Engineer: The target is a 2Fe-2S ferredoxin-type domain-containing protein from Pseudomonadota: MPRIKFVEHDGTVHEVDVDSGSSLMKAAIDNLVPGIDADCGGECSCATCHVVLTDDWFKRLGSPVDREEEMLDMNPERRDTSRLSCQIRISEELEGIEVLLPEFQF

The starting minibinder is: DEEEYRRLLRSFSVRQLRSLLSNLIRQIRRLFRKIERLGGEYDEEIEEAAEEYERALRGGELDYERLKEEAIFLFKAFREYYRIYIALKQ

Analyst: All structures and binding outcomes here are computational predictions, scored by a model rather than measured.

Engineer: What does Y82K do in the binder's fourth helix?

Analyst: It scores far below the starting design, our reference. Y82 lies against target P76, E77 and F104, while the lysine candidate cannot be placed with confidence. A flexible, charged chain probably substitutes poorly for a flat ring here.

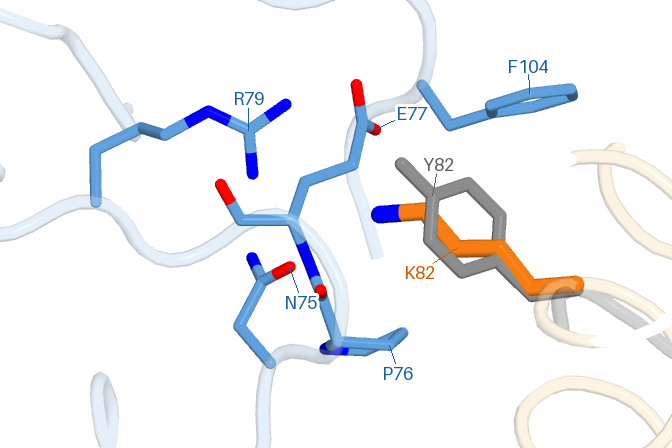
Y82K overlaid on the reference pose near target P76, E77 and F104, with the old side chain gray, the new one orange and target residues blue. Here and below, any dashes link polar atoms that lie close in one sampled model; the text counts only contacts that most of the models share.

Engineer: And S11H, in the first helix?

Analyst: That is predicted to be harmless. Serine hydrogen-bonds to target R67, which histidine only grazes. The bond may be dispensable, or offset by new contacts with target M74 and F106. We keep serine.

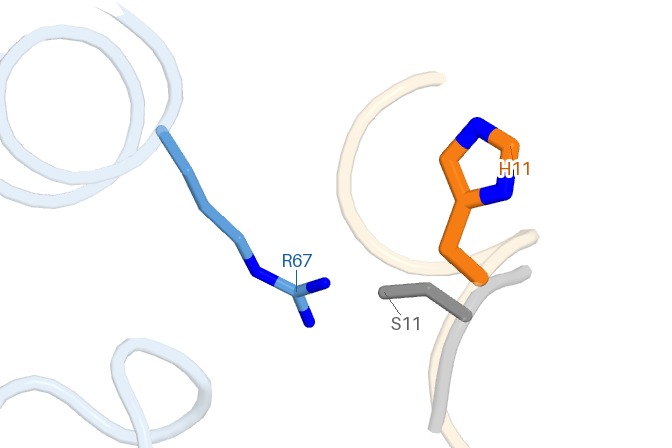
S11H beside target R67.

Engineer: How about Y5R+R30H?

Analyst: The pair comes out behind in the prediction. Position 5 still touches target M74, and position 30 still touches target F104, but histidine loses arginine's hydrogen bond to the target's E103 backbone. Either change could be responsible.

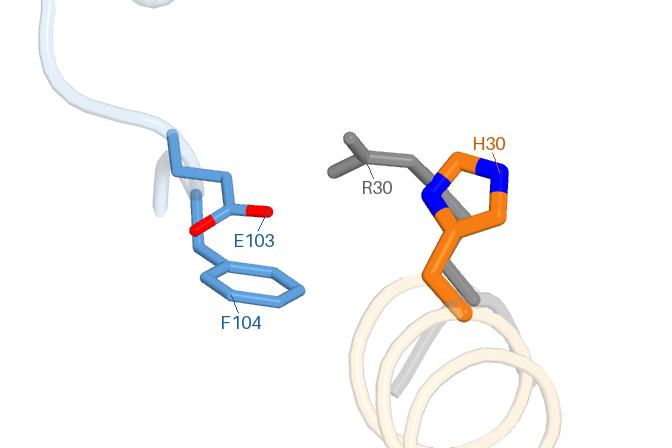
R30H near target E103 and F104.

Engineer: What happens with Q27D, in the second helix?

Analyst: It scores level with the reference, which stays. Glutamine rests on target Q105, whereas aspartate meets target F104 and hydrogen-bonds to the F106 backbone. Binder R26 replaces N23 in bonding to the target's Q105 backbone, but loses its salt bridge to D39. The exchanges seem to cancel.

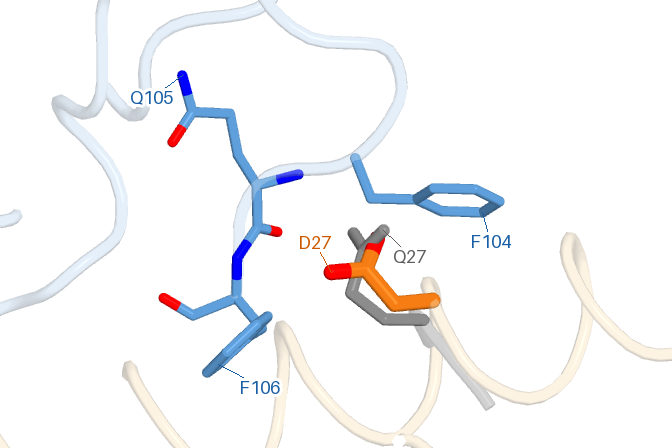
Q27D with target F104, Q105 and F106.

Engineer: What about Y82H?

Analyst: The prediction calls it harmless, though we retain tyrosine. Histidine preserves the packing against target P76, E77 and F104. Set beside lysine, this suggests that a ring matters more than tyrosine's hydroxyl.

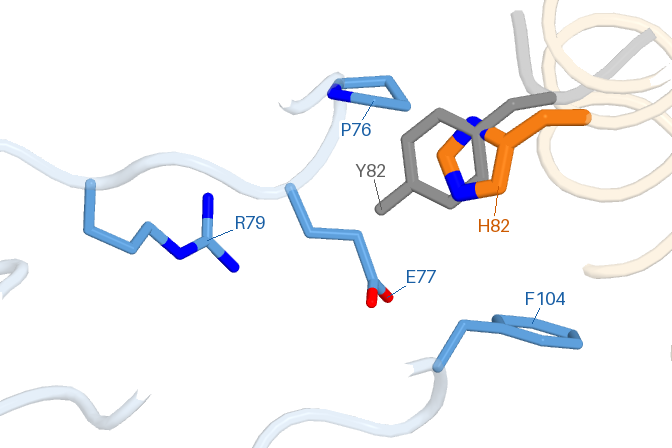
Y82H among target P76, E77, R79 and F104.

Engineer: How does L31K fare?

Analyst: It is far inferior by the score. Leucine in the second helix presses against target F104, and with lysine the model finds no reliable arrangement. Burying a charge beside that nonpolar ring is probably costly.

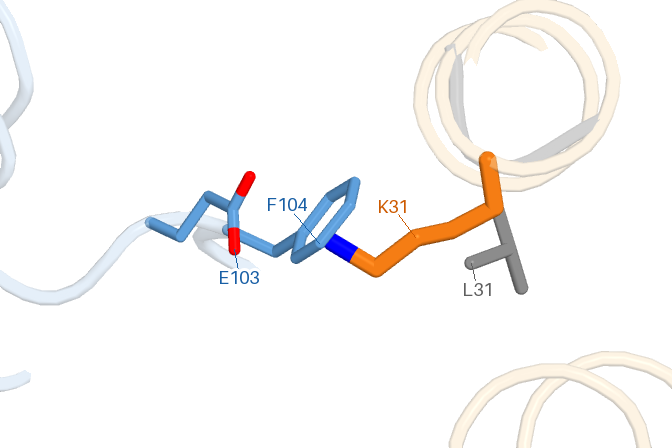
L31K superimposed on the reference pose, near target E103 and F104.

Engineer: And Q27E?

Analyst: It scores above the reference and replaces it. Glutamate keeps the contact with target Q105, adds F104 and hydrogen-bonds to the Q105 backbone, although binder R26 loses its salt bridge to target D39. One carbon longer than aspartate, it may combine packing and hydrogen bonding more comfortably.

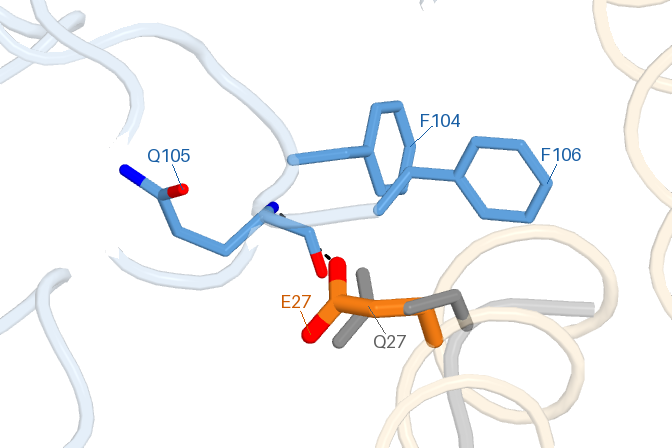
Q27E alongside target F104, Q105 and F106.

Engineer: From there, what does E27Y+Y82K give?

Analyst: That candidate comes out far behind in the prediction. It has no dependable placement, and gives up both the glutamate that bonds to target Q105 and the ring against target P76, E77 and F104. Y82K already scores very poorly alone, so we cannot judge E27Y.

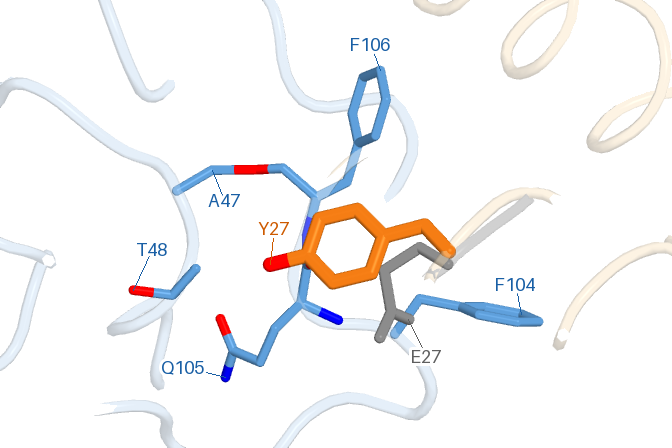
E27Y laid onto the reference pose, near target T48, F104, Q105 and F106.

Engineer: What about L24G, in the second helix?

Analyst: It is predicted to be helpful and joins Q27E in the reference. Leucine sits against target F106, which glycine hardly reaches, but binder E27 now touches that ring. Removing bulk may let the target's tail settle better, even though glycine generally destabilizes helices.

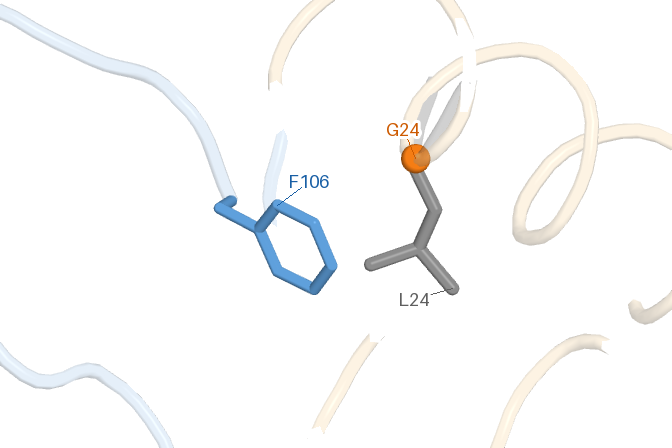
L24G next to target F106.

Engineer: How does E27L compare?

Analyst: It scores far below the reference. Leucine still contacts target F104, Q105 and F106, but cannot make the hydrogen bond to the Q105 backbone. Binder N23 also loses target T48, and binder K34 stops packing against target E103. Despite its aromatic neighbours, position 27 appears to need a polar tip.

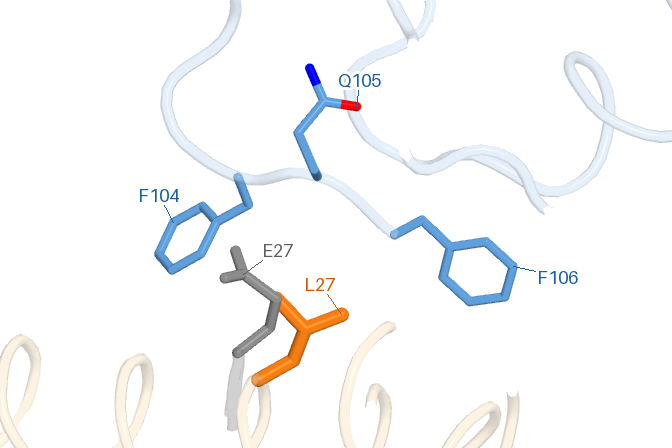
E27L with target F104, Q105 and F106.

Engineer: And F12W+Q16Y?

Analyst: Together they are predicted to be very harmful. Binder F12, in a loop, lies against target S45 and M71, while tryptophan meets R67 instead. Tyrosine at 16 touches target C46 and forfeits glutamine's hydrogen bonds to E43 and S45. Binder E27 also ends up near the like-charged target D37. The larger rings may fit poorly, but their effects cannot be separated.

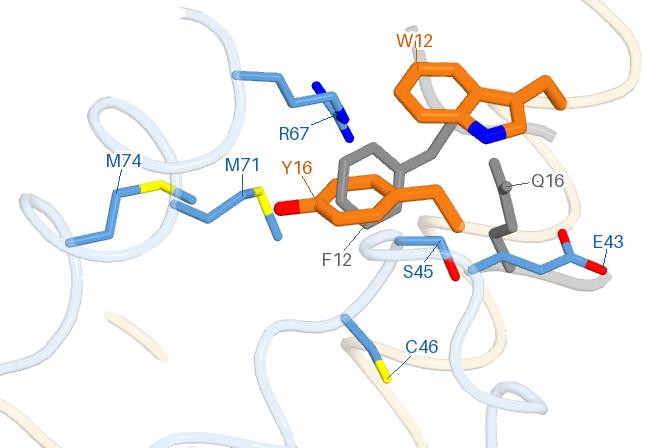
F12W+Q16Y around target E43, S45, C46, R67 and M71.

Engineer: What does E69D do?

Analyst: It is harmless in the prediction and is not carried forward. Neither acid at this fourth-helix position touches the target consistently, and a new contact between binder L20 and target F106 brings no clear gain.

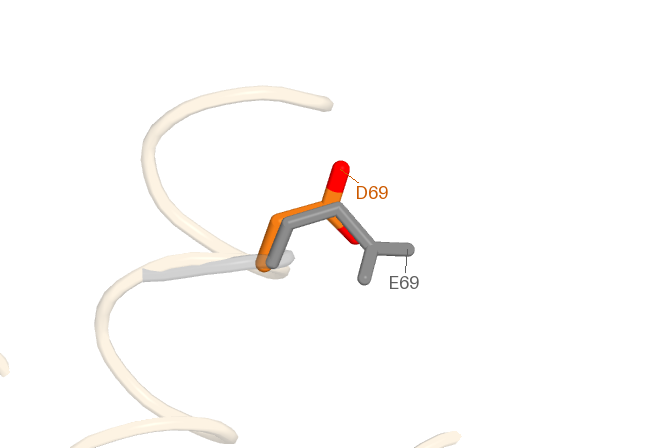
E69D, with no target residue close enough to draw.

Engineer: What about Q16I+E27L?

Analyst: The pair is far inferior by the score, with an uncertain binding position. Neither new side chain can form the original hydrogen bonds, to target E43 and S45 from position 16 or to Q105 from 27. E27L alone carries a large penalty, so Q16I's share is unknown.

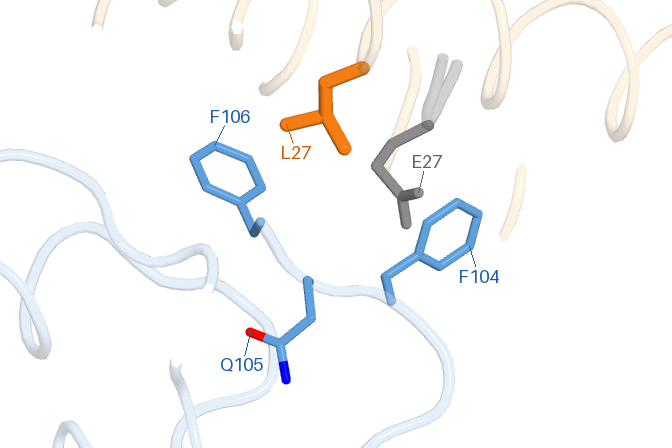
E27L near target F104, Q105 and F106.

Engineer: And E27W+L74M?

Analyst: This falls far behind in the prediction, and the model cannot settle on a complex. Tryptophan replaces the glutamate that bonds to target Q105, while methionine replaces a fourth-helix leucine that only brushes target F106. Losing glutamate is a plausible cause, given E27L, but neither change is isolated.

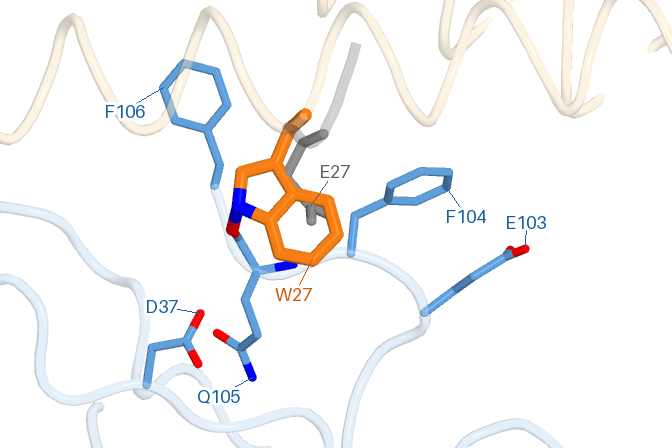
E27W among target D37, F104, Q105 and F106.

Engineer: How does N23I+R30I do?

Analyst: It scores about even with the reference, which stands. Position 23 keeps target T48 and trades its hydrogen bond to the Q105 backbone for packing on D37. Position 30 keeps target F104 but loses its bond to the E103 backbone. Neither bond seems essential, though a gain at one site could mask a loss at the other.

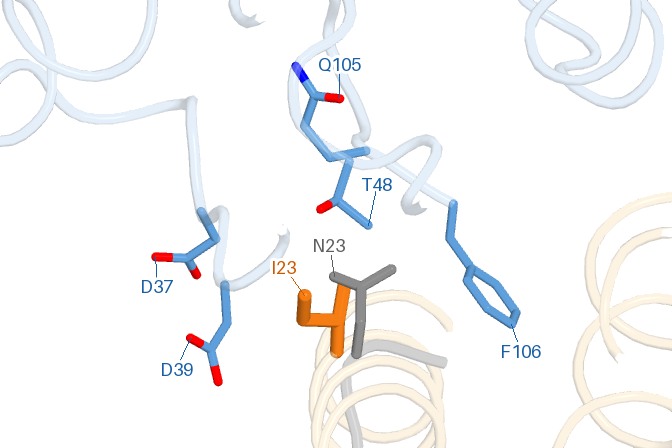
N23I near target D37, T48 and Q105.

Engineer: What about S19H+N23V, both in the second helix?

Analyst: That candidate is superior by the score and becomes the reference. Serine merely touches target D39, while histidine contacts A38 and D39 and hydrogen-bonds to T48 and the A38 backbone. Valine, like isoleucine, rests on target D37 and T48 without asparagine's bond to Q105. Elsewhere, binder R7 gains a salt bridge to target E70, and binder Q16 loses its bond to target E43. Histidine's reach is a tempting explanation, but the credit belongs to the pair.

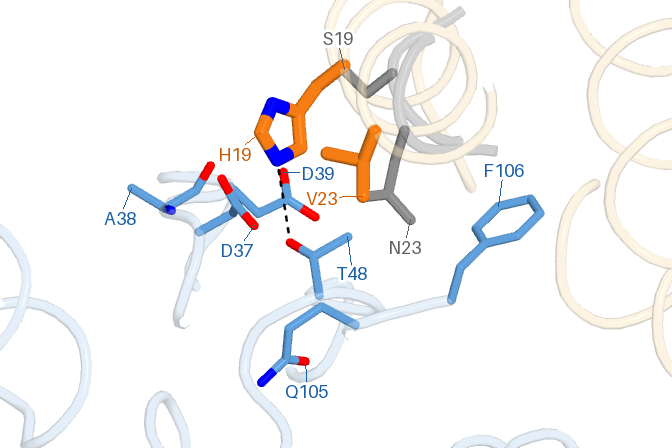
S19H+N23V with target D37, A38, D39 and T48.

Engineer: And E51D, in the third helix?

Analyst: It is predicted to be harmless, leaving the reference as it is. Neither side chain makes lasting contact with the target, and the charge is conserved.

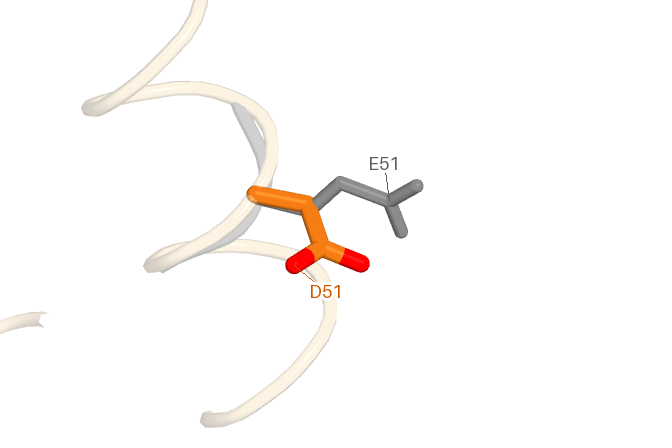
E51D, with no target residue within drawing range.

Engineer: What does D1I do at the binder's N-terminus?

Analyst: It scores neither clearly above nor below the reference, so aspartate stays. Isoleucine packs against target M74, which aspartate scarcely reaches. Binder R15 gains a salt bridge to target D39, while binder H19 loses its bond to the target's A38 backbone. Extra contacts need not improve predicted binding.

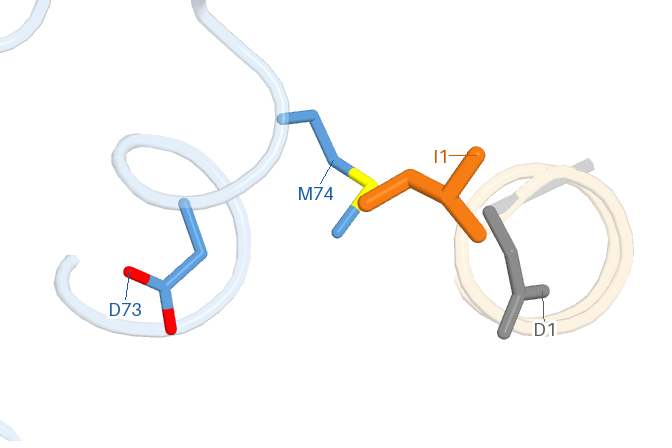
D1I beside target D73 and M74.

Engineer: Which design is best overall?

Analyst: The one carrying S19H+N23V+L24G+Q27E, which scores far above the start and has a confidently predicted interface: DEEEYRRLLRSFSVRQLRHLLSVGIREIRRLFRKIERLGGEYDEEIEEAAEEYERALRGGELDYERLKEEAIFLFKAFREYYRIYIALKQ

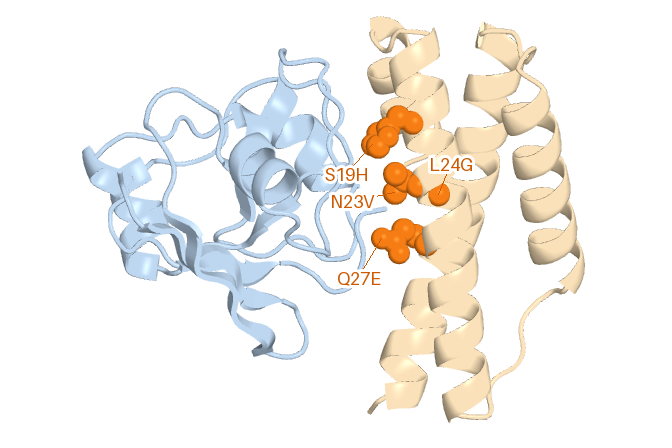
The final complex, with the target pale blue, the binder pale orange and side chains that differ from the start as orange spheres.

Engineer: So what does this target want from a binder?

Analyst: The predictions favor a largely nonpolar cradle for the target's C-terminal F104 and F106, with polar groups meeting the nearby backbone. Binder L31, F75, F78, Y82 and Y85 line that cradle. The predictions also favor a ring at 82, either tyrosine or histidine, leucine at 31 and little bulk at 24. At 27, glutamate does best, ahead of glutamine and aspartate. Histidine at 19 paired with valine at 23 suits the target's D37 to D39 loop and T48.

Binder Y5, L8 and F12 cover the target helix bearing M71 and M74, binder Q16 bonds to target S45, and binder K34 and K89 pair with target E103, though none of these is changed alone. The predictions argue against lysine at 31 or 82, leucine at 27, and the combinations F12W+Q16Y and, less strongly, Y5R+R30H.